Replacing residues in an antibody Fv against an FHA domain

The target is an FHA domain-containing protein.

Target sequence: MLGRSTDADVRIDDPGVSRRHCEIRTGTPSTIQDLGSTNGIVVDGQHTTRATLRDGSRIVVGSTTVIYRQAEG

Starting antibody Fv: VH: QVQLVQSGAEVKKPGSSVKVSCKASGGTLSDYEISWVRQAPGQGLEYLGYIFGSDLGANYNEKFKGRVTITADKSTSTAYMELSSLRSEDTAVYYCARYTGGRGYNVPDEYVWGQGTMVTVSS VL: DVVMTQSPLSLPVTLGQPASISCRSSQSLVNSKGISYLNWFQQRPGQSPRRLIYKASNRDSGVPDRFSGSGSGTDFTLKISRVEAEDVGVYYCMQNYFDIDTFGQGTKLEIK

Modelled complex:
Amino acid sequence: MLGRSTDADVRIDDPGVSRRHCEIRTGTPSTIQDLGSTNGIVVDGQHTTRATLRDGSRIVVGSTTVIYRQAEG
Amino acid sequence: QVQLVQSGAEVKKPGSSVKVSCKASGGTLSDYEISWVRQAPGQGLEYLGYIFGSDLGANYNEKFKGRVTITADKSTSTAYMELSSLRSEDTAVYYCARYTGGRGYNVPDEYVWGQGTMVTVSS
Amino acid sequence: DVVMTQSPLSLPVTLGQPASISCRSSQSLVNSKGISYLNWFQQRPGQSPRRLIYKASNRDSGVPDRFSGSGSGTDFTLKISRVEAEDVGVYYCMQNYFDIDTFGQGTKLEIK
Repeated sequence: MLGRSTDADVRIDDPGVSRRHCEIRTGTPSTIQDLGSTNGIVVDGQHTTRATLRDGSRIVVGSTTVIYRQAEG
Repeated sequence: QVQLVQSGAEVKKPGSSVKVSCKASGGTLSDYEISWVRQAPGQGLEYLGYIFGSDLGANYNEKFKGRVTITADKSTSTAYMELSSLRSEDTAVYYCARYTGGRGYNVPDEYVWGQGTMVTVSS
Repeated sequence: DVVMTQSPLSLPVTLGQPASISCRSSQSLVNSKGISYLNWFQQRPGQSPRRLIYKASNRDSGVPDRFSGSGSGTDFTLKISRVEAEDVGVYYCMQNYFDIDTFGQGTKLEIK
């Protein structure tokens, strides 16, 4: 879970980010889900509540950009 | 152990506002979230919103958007909830609650409630 | 818009007998690590709520071991193995997976 909460797996210190902002689930494909955040998520330039992710996908939360990376073999 | 101590009971007229305080003793606000929950007589619990003590960021239940404002004062370790345009159906006990979820694998998960503040809205 | 639905809403129990309360979420509460963010609270008459269970099955500090939580995803259960007189009150489930917490309607436990 990404967010500002001390409970977040990835804590983002950004005033535009909610305490529980979004969840990334690794898989084939990996996915991202908005958790009811105030400002939502933007994935590869698209405002959405859910999206699939690939290596290099651009995720914007508040004013912060996160690049999704899959581990290499 | 942190205790949350709330301000005393209030009687208000319809159309007015109420501001309830919640003081955290034995700690600071900067490390936790303060939530506000209400309970009408004989009814269930209803979540209003939260504030971060660290940067004072807040978010609200959509049902109360525009009427509720949650603030805090770091210097006094006190959070506030203000509800405006009061109606008779706003008669309830208002609780603050503090959450400190794990800040890593070994941090204890804590959830502590204040004693509640009765707000009565009557003509 | 997460709706939490409890059953039963009223639960009369004979002292010393088991009790079981069900909670269903309209959306999954499980995160990417398999943790379900479901809590159980007890509210005794005239008192503030007290957390019993967090993350579906973990007892909070000082909670007797006759209380247990189970379930994952959308369906959850609180059990009391042997009801005592001090267990009278209202029990609420609450989700804290999404940004805005939501509660079930409550289950009133009474000794008959």

All structures and binding outcomes here are computed predictions, and none has been measured in an experiment.

Round 1 tries light D99L, with residues numbered sequentially along each chain. This CDR-L3 aspartate forms a salt bridge with target R19 and a hydrogen bond to the backbone of target R20, while its own backbone bonds to target R19 and L35. With leucine, predicted binding is much weaker, so the starting design remains the running best. No reliable pose emerges, but a likely cause is that leucine offers neither a negative charge nor a side-chain hydrogen bond acceptor.

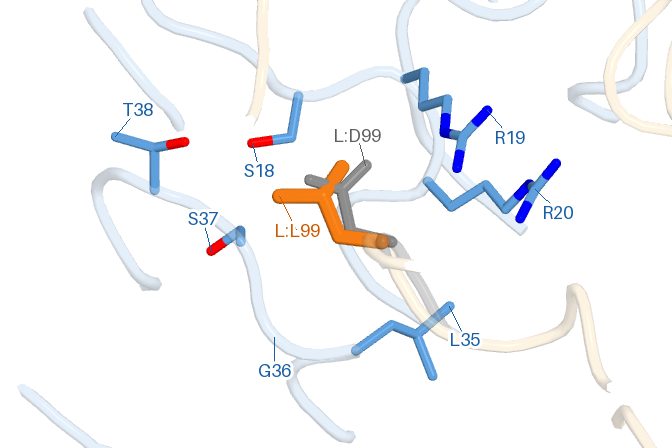
Light D99L is laid onto the earlier pose, with the old side chain gray, the new one orange, and target S18 to R20 and L35 to T38 blue. These views use one predicted model apiece and draw its polar contacts as dashes; the discussion ignores those that don't recur across predictions.

Round 2 moves to CDR-H2 with heavy Y50E. The tyrosine rests against target R19 and hydrogen bonds to its backbone. The variant is predicted to bind more weakly and is dropped. Its placement is uncertain. An acid might seem a natural partner for arginine, but glutamate probably cannot reproduce the ring's packing or donate a hydrogen bond as the hydroxyl can.

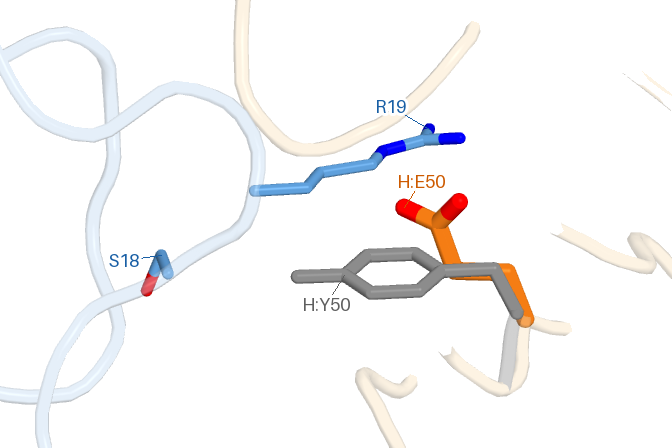
Heavy Y50E is overlaid on the earlier pose beside target S18 and R19.

In round 3, heavy Y50W puts a larger ring in place of the tyrosine that lies on target R19 and bonds to its backbone. The result is a poorer predicted binder than the running best, with no dependable structure to inspect. Tryptophan is aromatic and can donate a hydrogen bond, but its bulk and differently placed donor may not fit here.

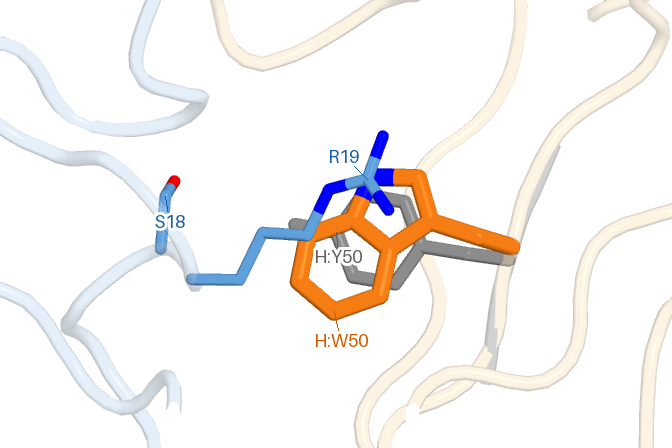
Heavy Y50W appears on the earlier pose with target S18 and R19.

Round 4 tests heavy Y50L, again at the tyrosine that meets target R19. Predicted binding is weaker, and tyrosine stays. The new contacts cannot be read with confidence, though leucine presumably lacks both the reach and the polar tip needed to bond to the target's backbone.

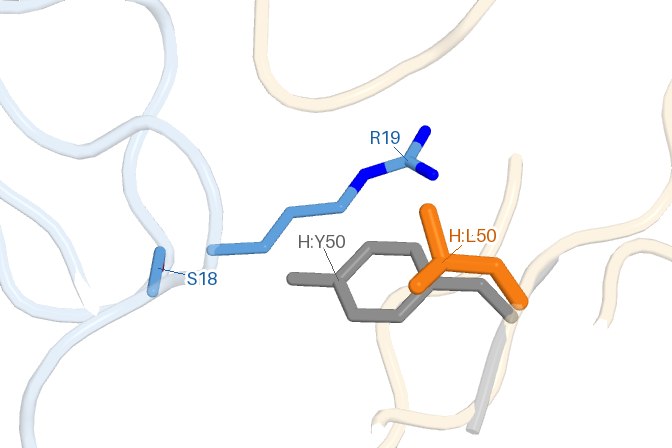
Heavy Y50L is set onto the earlier pose next to target S18 and R19.

Round 5 makes the replacement light N96D in CDR-L3, where the asparagine leans against target R20 and bonds to it through the main chain. Predicted binding is about the same, and the running best stands. The backbone bond survives, while the packing on target R20 goes, as does that of heavy R103 on target T6. An extra negative charge near this arginine apparently adds little when it forms no salt bridge.

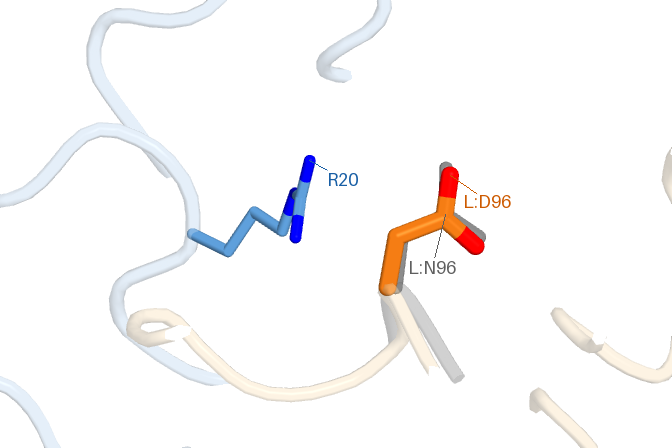
Light N96D is shown with target R20.

Light I100L, in round 6, changes a CDR-L3 isoleucine that only grazes target R19. The variant is predicted to bind about as tightly as the running best and is not kept. Leucine is just as peripheral, which may explain the tolerance. Elsewhere, light D99 trades its salt bridge with target R19 for a hydrogen bond to that residue's backbone, and heavy R103 stops packing against target T6.

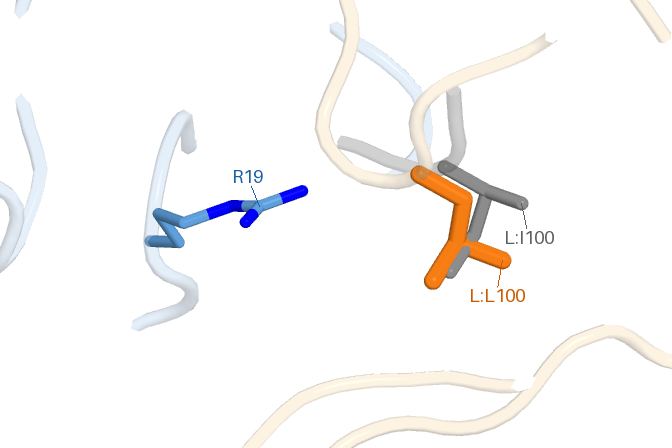
Light I100L is drawn beside target R19.

Round 7 removes a CDR-L3 side chain with light F98G. The phenylalanine lies against target L35, and its backbone hydrogen bonds to target R20. This is a far poorer predicted binder and is discarded. There is no trustworthy pose, but glycine has nothing to lay against the leucine, and its flexibility may also loosen the loop.

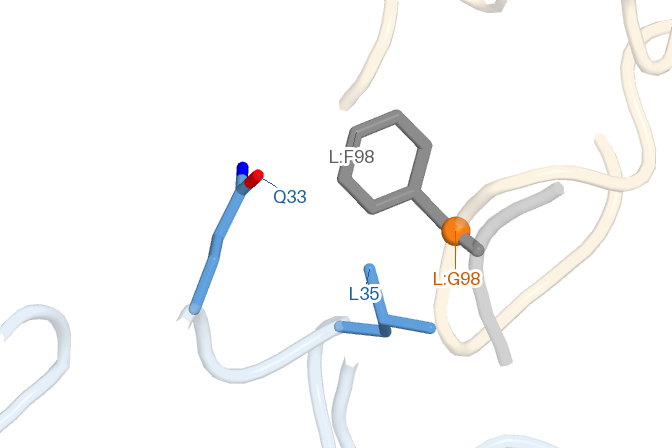
Light F98G is overlaid on the earlier pose with target Q33 and L35.

Round 8, light D99K, reverses the charge of the aspartate that pairs with target R19 and bonds to the backbone of target R20. Predicted binding is far weaker, so aspartate stays. The complex cannot be placed reliably. Lysine probably turns an attraction into a repulsion beside the two arginines.

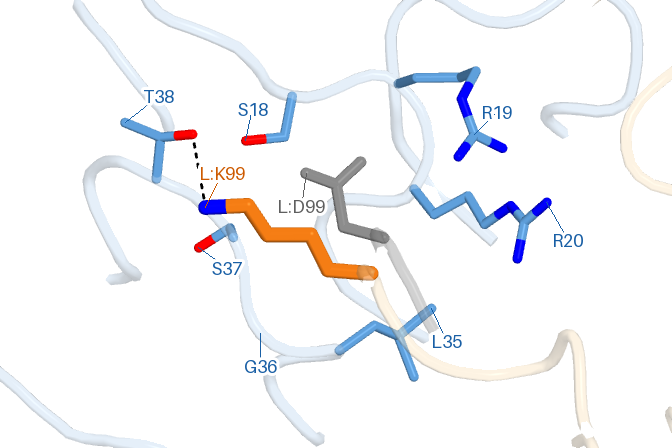
Light D99K is shown among target S18 to R20 and L35 to T38.

Round 9 turns to CDR-L1 with light S32N. The serine hydrogen bonds to target E23 through both side chain and backbone, and sits against target E23 and R25. Predicted binding is essentially unchanged, and serine is retained. Asparagine keeps the backbone bond and the packing, but its side chain bonds to the backbone of target I24 instead, apparently an even trade.

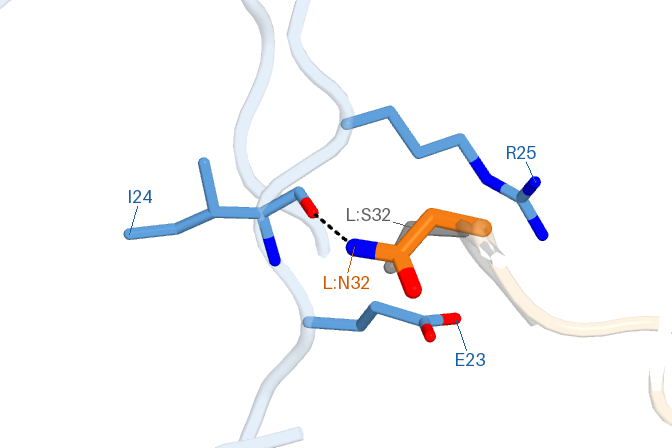
Light S32N appears with target E23, I24 and R25.

In round 10, light S32E puts an acid in place of the same serine, which touches target E23 and R25. The variant is a comparable predicted binder and is not carried forward. Glutamate keeps only the backbone bond to target E23 and adds hydrogen bonds to the side chain and backbone of target T26. Light D99 gains packing on target R20, while heavy R103 loses it on target T6. The site seems to offer polar side chains several interchangeable partners.

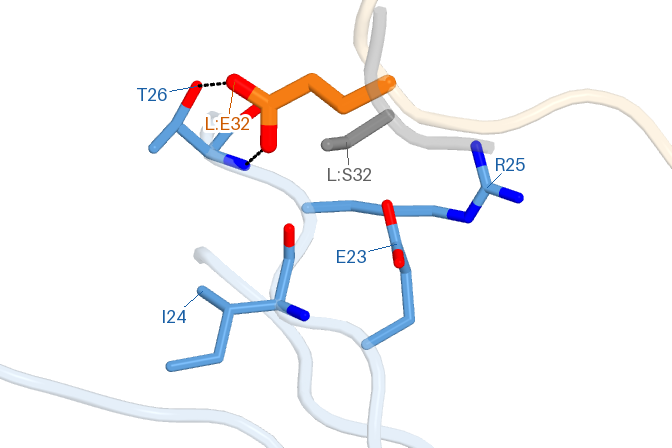
Light S32E is drawn with target E23 to T26.

Round 11 lengthens an acid with light D99E, at the aspartate that engages target R19, R20 and L35. Predicted binding holds about level, leaving the running best as it is. Glutamate preserves the salt bridge and hydrogen bonds and also touches target G36. Heavy R103 gains contact with target D9, but heavy Y50 loses its bond to target R19 and light N96 its packing on target R20. Set beside leucine and lysine, this suggests that charge matters more here than exact length.

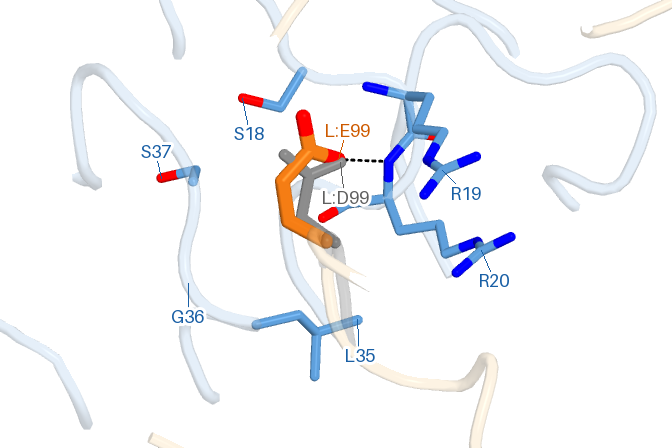
Light D99E is shown with target S18 to R20 and L35 to S37.

Round 12 tries light F98T on the phenylalanine that covers target L35. The design is predicted to bind more weakly and is set aside. Its pose is unresolved, but as with glycine, a small side chain probably cannot supply the ring's broad hydrophobic contact.

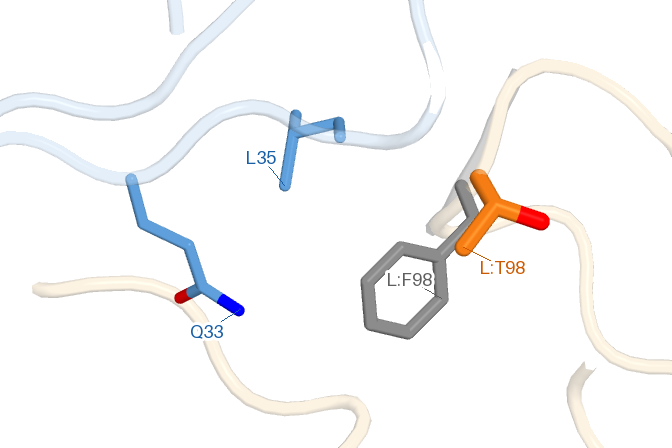
Light F98T is laid onto the earlier pose near target Q33 and L35.

With light D99T, round 13 places a small polar residue where aspartate forms its salt bridge to target R19. Predicted binding is much weaker, and the replacement is dropped. Although no reliable contacts are available, the pattern suggests that polarity alone is insufficient: among the replacements here, only the acidic one holds level.

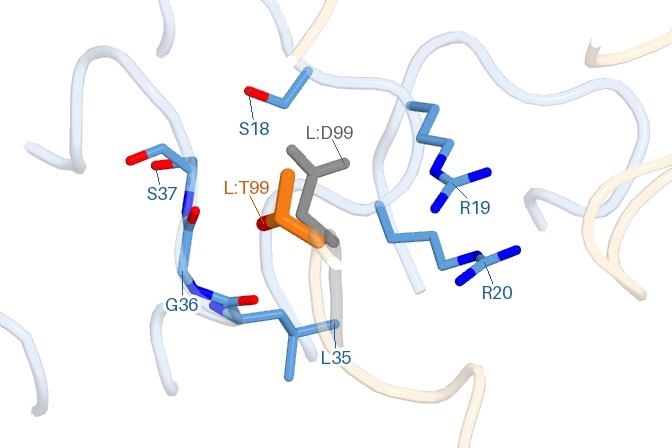
Light D99T sits on the earlier pose with target S18 to R20 and L35 to S37.

Round 14 is light N96H, at the asparagine that rests on target R20 and bonds to it through the backbone. The variant is predicted to bind about equally well, so asparagine remains. Histidine keeps both contacts while its neighbours rearrange. The backbone bond to target R20 passes from light F98 to light Y97, light Y37 meets that arginine, and light D101 loses its salt bridge to it. Heavy S54 also bonds to target R4. These gains and losses appear to cancel.

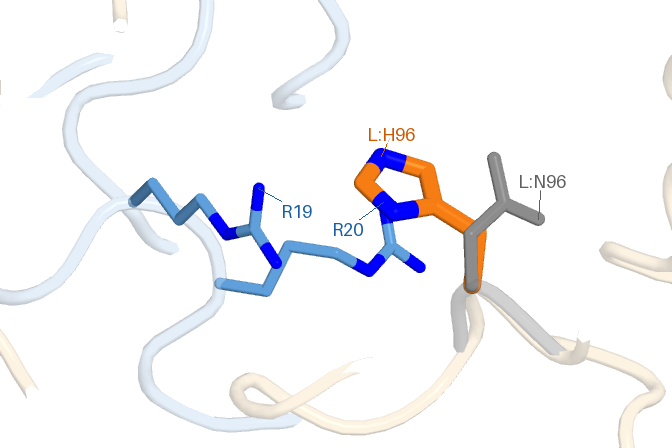
Light N96H is drawn beside target R19 and R20.

Round 15 shortens a CDR-H1 acid with heavy E33D. The glutamate hydrogen bonds to target S5, and both lies against target R19 and forms a salt bridge with it. Predicted binding is stronger, and this design becomes the running best. Aspartate keeps only the salt bridge, so the contacts do not explain the gain. One possibility is that the shorter side chain holds the same charge pair with less strain.

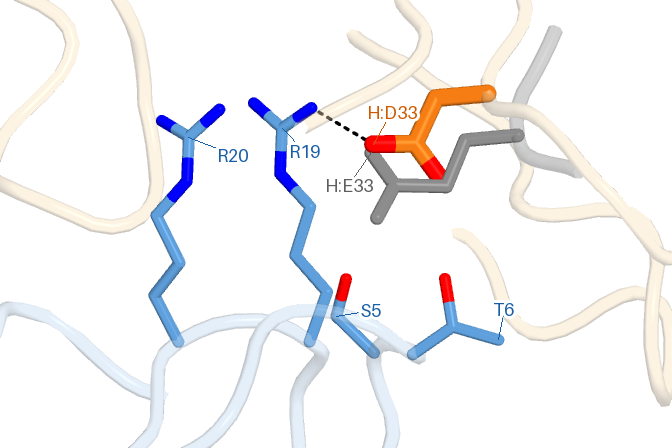
Heavy E33D is shown with target S5, T6, R19 and R20.

Round 16 adds heavy G101R in CDR-H3, where the glycine of the running best only brushes target D7. The variant is predicted to bind much more tightly and becomes the running best, carrying heavy E33D/G101R. Arginine forms a salt bridge with target D7 and lies against target D7 and R20. Heavy D33 now packs against target R19, and new hydrogen bonds join the heavy A58 backbone to target T38 and heavy N59 to the backbone of target G36. The charge pair and added contact probably outweigh any repulsion from nearby target R20.

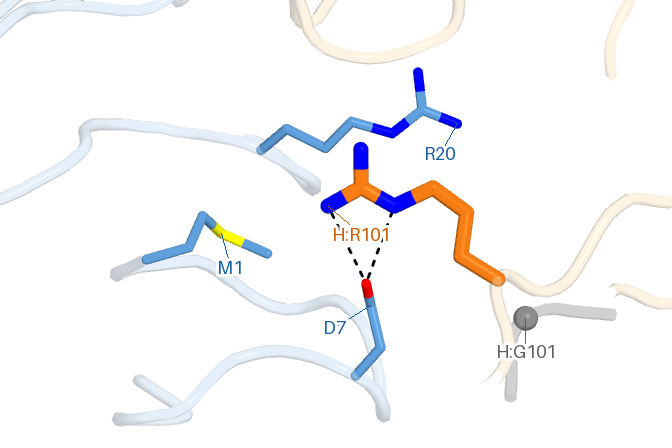
Heavy G101R appears with target M1, D7 and R20.

In round 17, heavy Y50F removes just the hydroxyl from the tyrosine that rests on target R19 and bonds to its backbone. Predicted binding is far weaker than for the running best, so tyrosine is kept. The ring still meets target R19, but the hydrogen bond is gone. Target T38 also loses its bond to heavy A58 and its packing with heavy N59, although heavy F52 gains contact with target S5. The hydroxyl looks important, in line with the other replacements at this position.

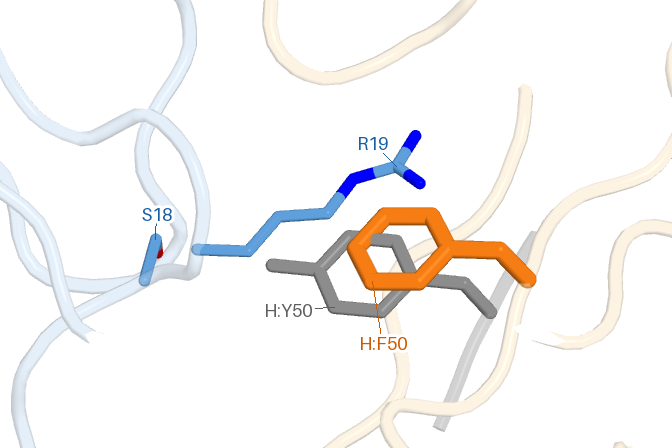
Heavy Y50F is drawn next to target S18 and R19.

Round 18 tries heavy R101F on the arginine that pairs with target D7 and lies against target R20. This is a much poorer predicted binder, and arginine stays. Phenylalanine touches target S5, D7 and R20 and makes a backbone bond to target T6, while heavy T100 and light Y37 gain contacts. However, the salt bridge to target D7 disappears, target R20 loses its bonds to light F98 and light D101, and heavy D33 no longer packs against target R19. Filling the space seems a poor substitute for matching the charge.

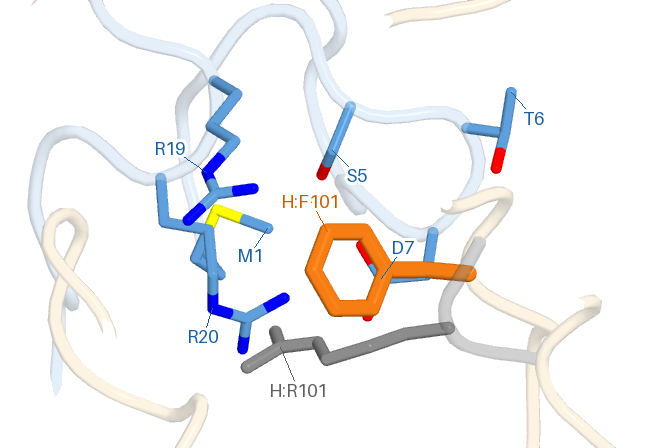
Heavy R101F is shown with target M1, S5 to D7, R19 and R20.

The best design overall carries heavy E33D/G101R and is predicted to bind far more tightly than the start, with a confidently modelled interface.

Final sequence: VH: QVQLVQSGAEVKKPGSSVKVSCKASGGTLSDYDISWVRQAPGQGLEYLGYIFGSDLGANYNEKFKGRVTITADKSTSTAYMELSSLRSEDTAVYYCARYTRGRGYNVPDEYVWGQGTMVTVSS VL: DVVMTQSPLSLPVTLGQPASISCRSSQSLVNSKGISYLNWFQQRPGQSPRRLIYKASNRDSGVPDRFSGSGSGTDFTLKISRVEAEDVGVYYCMQNYFDIDTFGQGTKLEIK

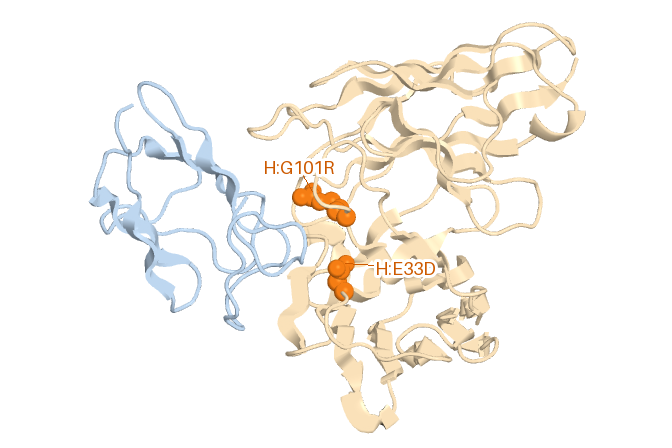
The whole final complex has the target in pale blue and the binder in pale orange, with the heavy E33D/G101R side chains as orange spheres.

The predictions favor a binder that surrounds target R19 and R20 with acids. That means aspartate over glutamate at heavy 33, either acid at light 99, and probably light D101, which pairs with both arginines but is untested. They also favor arginine at heavy 101 to reach target D7, tyrosine with its hydroxyl at heavy 50 to hold the backbone of target R19, and phenylalanine at light 98 to cover target L35.

Light 32, 96 and 100 tolerate the replacements tried, without predicted gain. The changes to avoid, on these predictions, are a neutral or positive residue at light 99, a small one at light 98, glycine or phenylalanine at heavy 101, and even close substitutes for the tyrosine at heavy 50.